The binder covers a surface of mostly loops, with a few strand residues, on large ribosomal subunit protein uL24 from Acinetobacter baumannii. Lysines and arginines lie there among nonpolar, polar and acidic side chains.

Target sequence: MAKIKKGDQVIVIAGKEKGKQGTVLSVSEDRVKVEGLNLVKKHQKPNRVTGAEGGIVTQEASLHISNVAILNATTQKADRVGYQVIDGVKTRVYKSTGESVAVAK

The starting design, a helical minibinder of 94 residues: DPELEEAEEEMYVILMAALEAISKGDESYDLGGAIRRLQSIARRYPKLRAMFKKIKAELLSDSGNARGAFEVLRDNWAELRNEFTEDEILGILQ

Predicted starting complex, target first:
Amino acid sequence: MAKIKKGDQVIVIAGKEKGKQGTVLSVSEDRVKVEGLNLVKKHQKPNRVTGAEGGIVTQEASLHISNVAILNATTQKADRVGYQVIDGVKTRVYKSTGESVAVAK
Amino acid sequence: DPELEEAEEEMYVILMAALEAISKGDESYDLGGAIRRLQSIARRYPKLRAMFKKIKAELLSDSGNARGAFEVLRDNWAELRNEFTEDEILGILQ
């Protein structure tokens, strides 16, 4: 569960966003933010320095890591992350296929 | 802590297998056994207790036992709220 990194493709396996997919925007301890998922509305104050008008904005709230799984791009199914040594380098792989996990940019 | 990480991985393996079985309608799958195995792990590793309770409720809900899922959430609300938001917990029942 704790092997998910920024830039990974994930699928929500539990909760109200179940079945939806997205790119991990950030990871902190046991929570992740996923692009376009778990959207909440927040009142943002005007900022005269940056020119921001303020008002109500939509942004991603965090999801608990146990609610998401890595998305295997080949099978299009929830999968797990493992490690293999490939050419002397410890490499993240999909456990179901042994293929390398797409690395965050 | 490699032992805790191994326990978390075992819980995740059990969860994924159970979810797959439920989605396929596999009536031969021993869901009660899966939950007891998850519980055994959580007893050994207190840091995983809230995650166990959350997973148990999810499996019960997905298998059609909405009342059982609700009872788990109600009876363990305080412990669950230590790790999960109200929206996340209530979302299990949807």

All structures and binding outcomes here are computed predictions, and none comes from an experiment.

At the start, binder helix 1 sets Y12 against target M1, I13, A69 and R80, and pairs E9 with target R80. Helix 3 reaches target A14, K18, S66 and N67, while binder F84 and E88 meet target H64 and R31, respectively. Each round makes a few swaps in the working design, the best so far.

Round 1. Is the Y12F, E58W, E83Y variant a stronger binder than the starting design?

Result: No, it is predicted to be far weaker. Y12F removes the hydroxyl that can hydrogen-bond to the backbone of target V68, and bulky rings replace glutamates beside target A14 and D30. The variant has no reliable pose, so its contacts cannot show which swap matters.

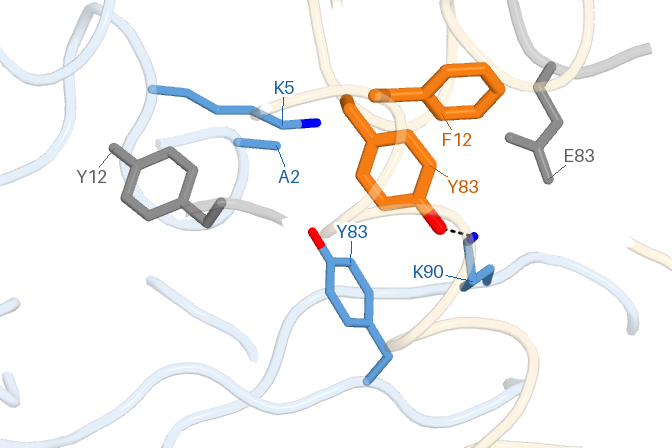
E83Y and Y12F, with the old binder overlaid on the new pose, old side chains gray, new ones orange, and target A2, K5, Y83 and K90 blue. The close-ups each come from a single predicted structure, whose polar contacts are dashed; the discussion ignores those that don't recur across predictions.

Round 2. What would E9D, E20Y and D62W do to complex formation?

Result: Complex formation is predicted to be disfavoured. Binder E9 and D62 start in salt bridges with target R80 and K18, while E20 only grazes target K77. Tryptophan cannot keep the charge pairing with K18, a possible cost, but the new pose is too uncertain to tell.

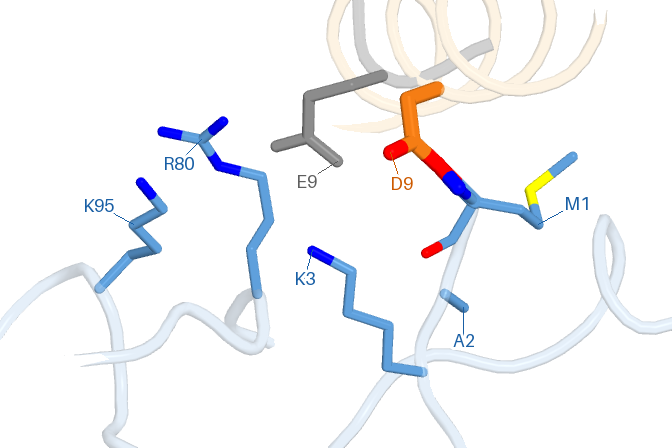
E9D with target M1, K3, R80 and K95.

Round 3. Might the E9Y, K54S, G91W variant bind more poorly?

Result: Yes, much poorer binding is expected. The swaps remove the acid facing target R80, shorten the lysine that hydrogen-bonds to target S66 and N67, and add bulk to helix 5 near target K16. Any could hurt, and there is no dependable pose to consult.

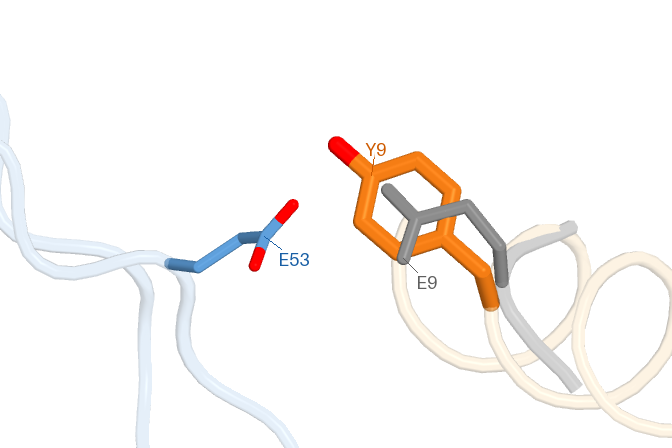
E9Y with target E53, the old binder overlaid on the new pose.

Round 4. Would E20D with D62T be a gain or a loss for binding?

Result: Neither, by prediction. Binder D20 makes no lasting contact, and T62 merely brushes target K18, where D62 forms a salt bridge. That bridge may be dispensable, although new packing of binder E8 and E9 on target M1 could mask its loss.

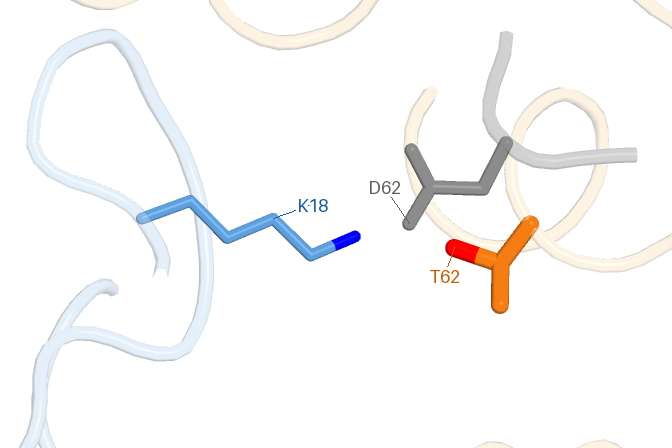
D62T with target K18.

Round 5. Would Y12F with M51L be a step backward?

Result: Yes, predicted binding worsens sharply. Binder position 12 again loses its hydroxyl, and a branched leucine replaces the flexible methionine lying against target M1 and S66. The variant cannot be placed with confidence, leaving the cause open.

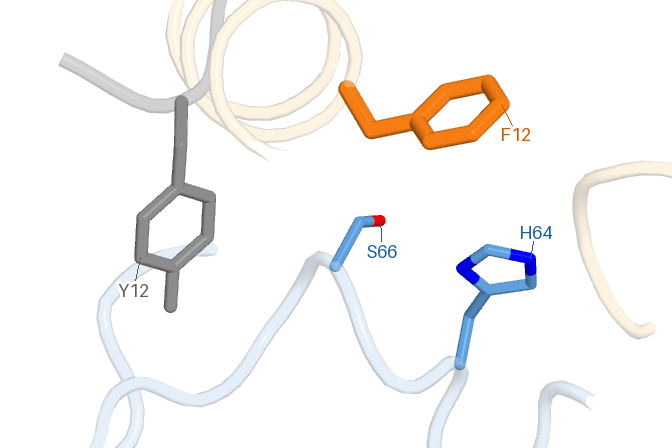
Y12F with target H64 and S66, the old binder overlaid on the new pose.

Round 6. Does the E58I, Q94Y variant bind more strongly than the working design?

Result: No, it is modelled as far weaker, and the start remains the working design. Before the swaps, binder E58 rests on target A14 and Q94 skims target K16. Less polar side chains may suit this loop poorly, but no trustworthy pose supports that guess.

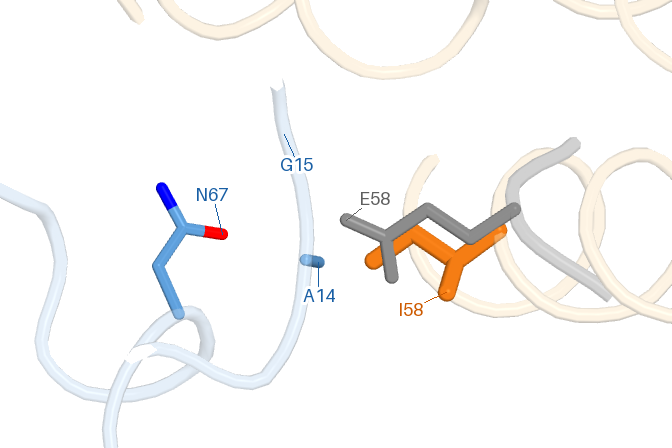
E58I with target A14, G15 and N67.

Round 7. How would E9D with Y12F affect complex formation?

Result: It is predicted to be strongly favoured, and both swaps enter the working design. The shorter D9 keeps the salt bridge to target R80 and adds target K95. F12 gives up the hydrogen bond to the target V68 backbone and packs against A69, A78, D79 and R80. Nearby, binder E5 now pairs with target K3 and K95, and binder E8 with target R80.

Helix 1 seems to settle where its acids better meet these basic residues. Both swaps also appear in earlier losing variants, so their company evidently matters, and neither earns the credit alone.

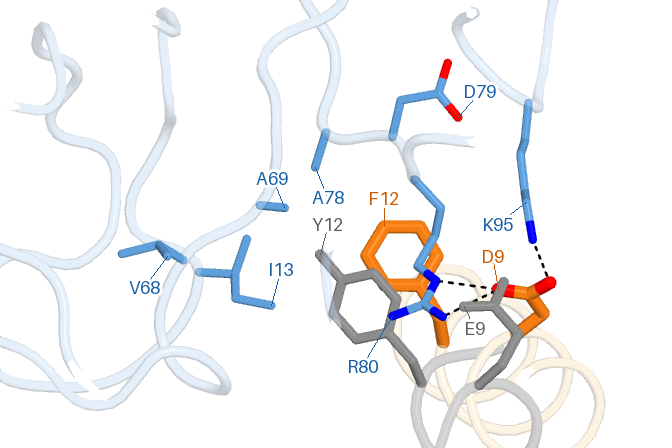
Y12F and E9D with target V68, A69, A78, D79, R80 and K95.

Round 8. Might K54N, E58Q and F84Y be expected to weaken binding?

Result: No, better binding is expected, and all three are carried forward. On helix 3, N54 keeps the hydrogen bond to target N67 but drops the one to S66. Q58 turns a glancing contact into packing on target A14 and K18, with a hydrogen bond to the G15 backbone. In a binder loop, Y84 still lies against target H64 and adds a hydrogen bond to S66. Binder D87 also gains a salt bridge with target K16. Better matched polar groups plausibly explain the joint gain.

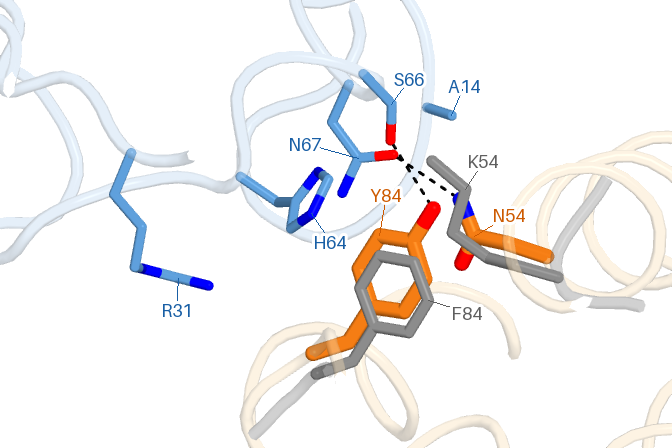
F84Y and K54N with target H64, S66 and N67.

Round 9. Would E8Y, D9G and D87Y add up to a gain or a loss?

Result: A predicted loss. Each swap removes an acid, ending the salt bridges from binder E8 and D9 to the target's R80 and K95 patch, and from binder D87 to target K16. Y8 leans on target M1 instead, while G9 and Y87 hardly reach the target. Lost charge pairing is a likely cause, and glycine may also loosen helix 1.

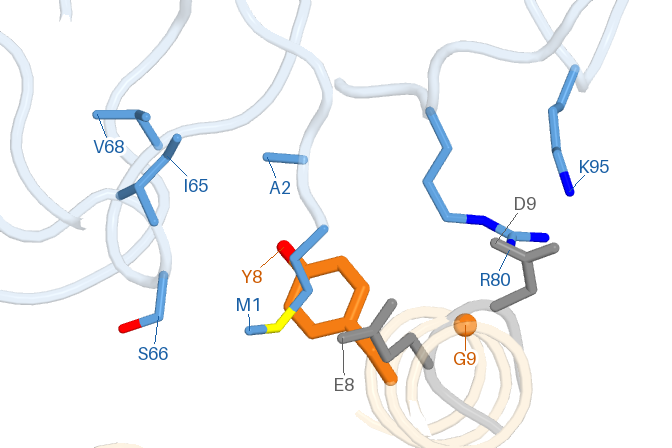
E8Y and D9G with target M1, R80 and K95.

Round 10. Is the E5D, D62E variant a stronger binder than the working design?

Result: No, it is computed to be weaker, though both charges are conserved. The shorter D5 falls out of its salt bridges with target K3 and K95. E62 still pairs with target K18, but neighbouring binder Q58 loses its hold on target G15 and K18. Side-chain length at either site could be responsible.

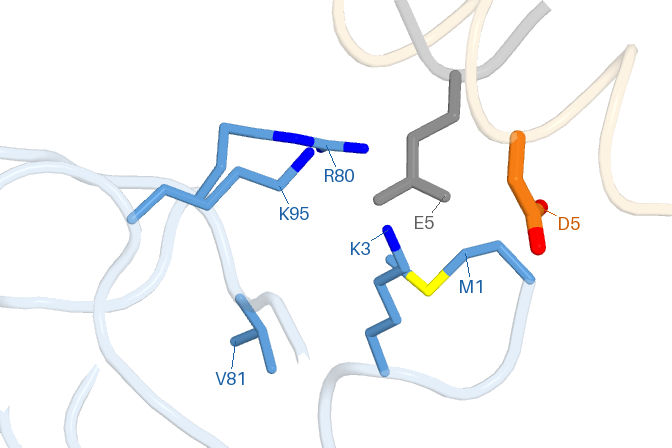
E5D with target M1, K3, R80 and K95.

Round 11. What would you predict for complex formation with Y84T and E88W?

Result: It is predicted to be heavily disfavoured. In the working design, Y84 holds target H64 and S66, while E88 on helix 5 pairs with target R31, touches L63 and hydrogen-bonds to the H64 backbone. After the swaps the binder shifts, with T84 at target N38 and W88 at target G15 and K16. The original pair probably helps anchor this end of the interface.

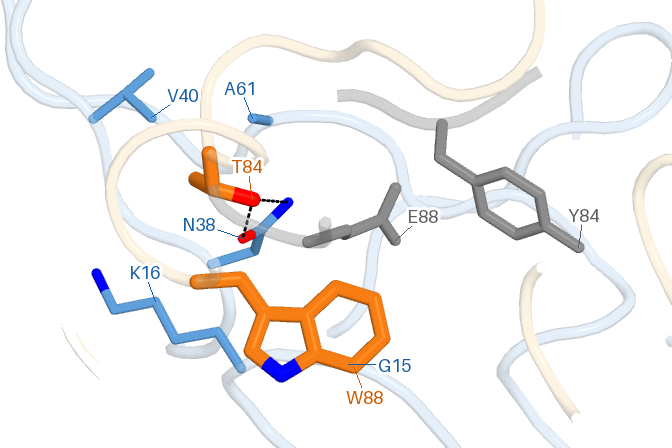
E88W and Y84T with target G15, K16 and N38, the old binder overlaid on the new pose.

Round 12. Might the E5Y, N54T, E88A variant bind less well?

Result: Yes, far poorer binding is expected. The swaps strip away the acids that pair with target K3, K95 and R31, and replace the amide bonded to target N67. No credible pose emerges, so blaming the lost charges is only an inference.

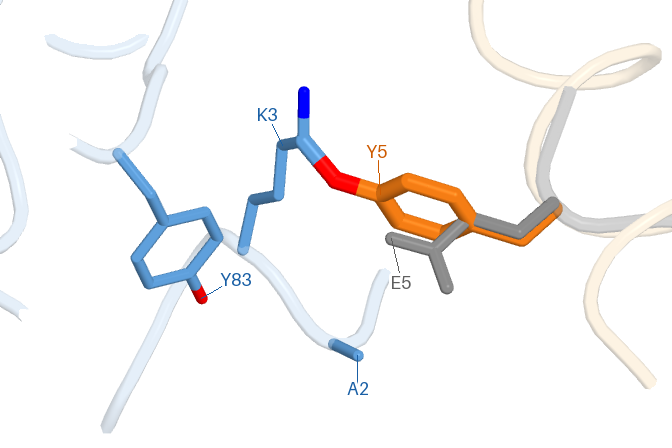
E5Y with target A2, K3 and Y83, the old binder overlaid on the new pose.

Round 13. Would E5D, L15R and A50F be a gain or a loss?

Result: A slight predicted gain, and all three join the working design. D5 keeps the salt bridges to target K3 and K95 and adds R80. Where binder L15 scarcely meets target I13, R15 lies along it and hydrogen-bonds to target N67 and the S66 backbone. F50 reaches from helix 3 to target H64, which alanine does not.

In exchange, binder D87 loses its bridge to target K16, and binder Q58 leaves target G15 and K18 for the I13 backbone. These trades may keep the gain small. E5D behaves differently in round 10, so its effect appears to depend on its neighbours.

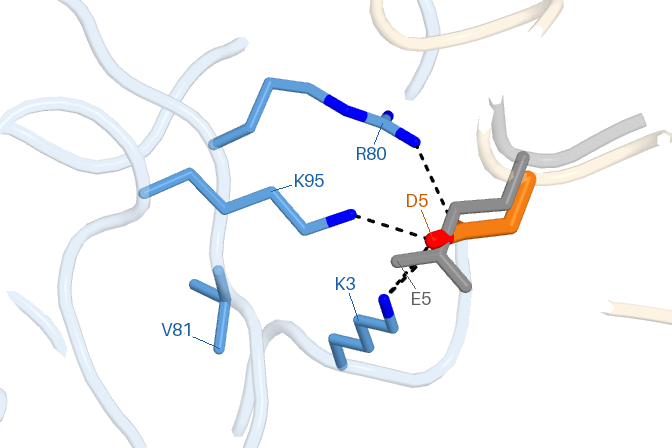
E5D with target K3, R80 and K95.

Round 14. Would F50A, M51R and E83A set this binder back?

Result: No, the prediction is closer to standing still, and the working design stays. A50 loses the contact with target H64, while R51 rests on target S66 as methionine does. On helix 4, A83 keeps its backbone hydrogen bond to target R31, loses the bond to H64, and removes a negative charge beside target D30. Relieved repulsion might offset the lost contacts, or all may matter little.

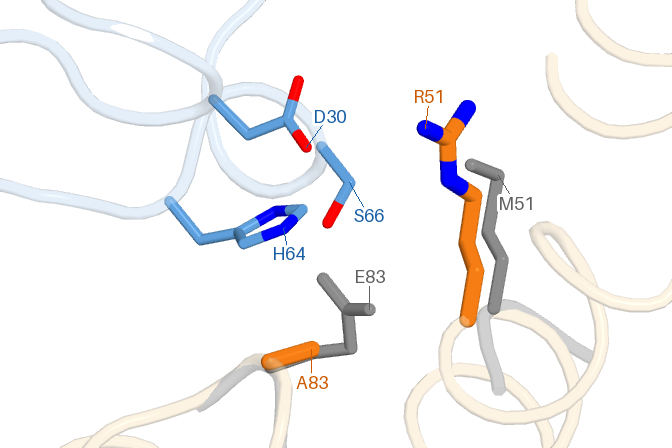
E83A and M51R with target D30, H64 and S66.

Round 15. Would M16L, T85E and Q94H be a step backward?

Result: Yes, modelled binding worsens. L16 keeps the contact with target I13 and adds A78, position 85 stays at the fringe of target R31, and H94 trades a faint contact with target G15 for packing on K16. These contacts do not explain the decline. It may arise elsewhere, since binder D5 loses its salt bridges to target K3, R80 and K95.

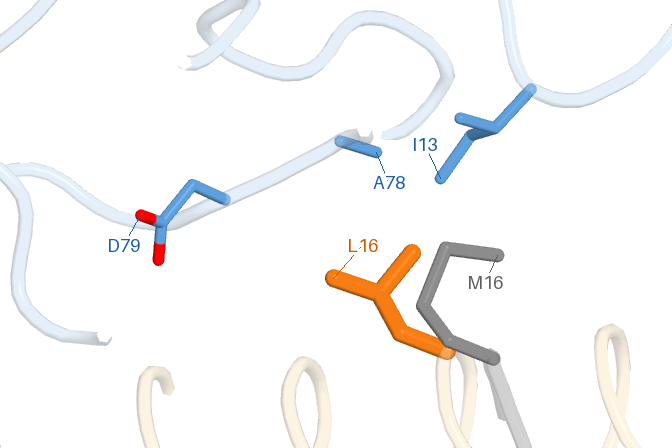
M16L with target I13, A78 and D79.

Round 16. Is the K47R, Y84F, T85D variant a stronger binder than the working design?

Result: No, it is predicted to be much weaker. Binder position 47 has no steady contact before or after. F84 loses the tyrosine's contacts with target H64 and S66, and D85 moves from near target R31 into a salt bridge with K16. Binder E83 also lets go of target R31. The missing hydroxyl, the new acid or both may draw this loop out of place.

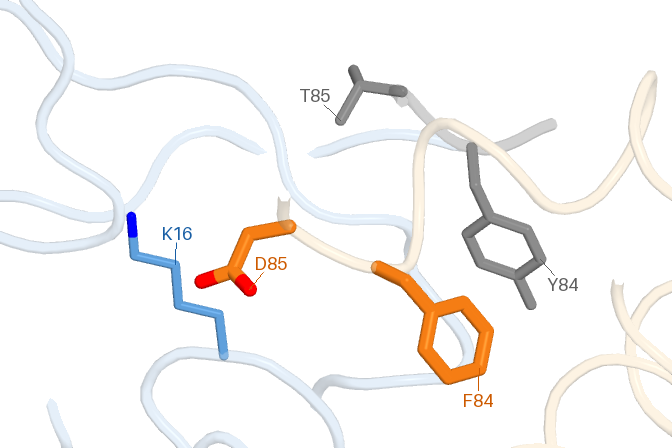
Y84F and T85D with target K16, the old binder overlaid on the new pose.

The best design overall comes from round 13 and is predicted to bind far better than the start. It carries E5D, E9D, Y12F, L15R, A50F, K54N, E58Q and F84Y.

Final sequence: DPELDEAEDEMFVIRMAALEAISKGDESYDLGGAIRRLQSIARRYPKLRFMFKNIKAQLLSDSGNARGAFEVLRDNWAELRNEYTEDEILGILQ

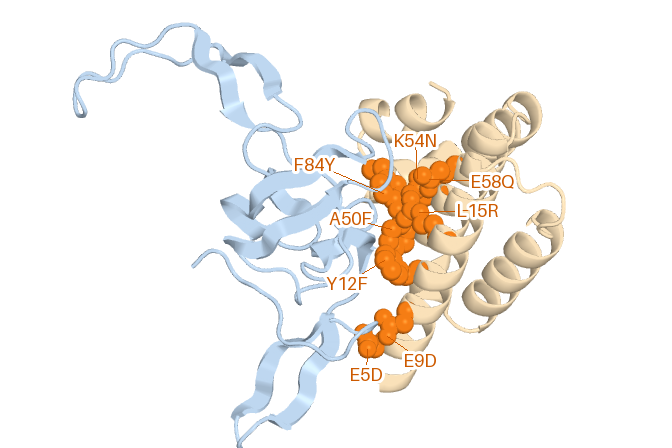
The whole final complex, with the target pale blue, the binder pale orange, and side chains that differ from the start as orange spheres.

Against this target, the predictions favour acids at binder positions 5, 8 and 9, facing target K3, R80 and K95, beside a phenylalanine at 12 that packs on target A69, A78, D79 and R80. The largest gain comes with D9 and F12 together. On helix 3, they favour amides at 54 and 58, within hydrogen-bonding reach of target N67 and the backbone from I13 to G15. These arrive alongside tyrosine at 84, which meets target H64 and S66 and appears to anchor its end of the binder together with glutamate at 88, paired with target R31.

Arginine at 15 and phenylalanine at 50 belong to a smaller shared gain, and binder positions 50, 51, 62 and 83 tolerate some changes. The predictions argue against stripping the acids from helix 1, replacing Y84 or E88, or adding an acid at 85, though each was tried only alongside other swaps. Above all, avoid trading charge-paired acids for bulky aromatics: every variant that does so is predicted to bind worse.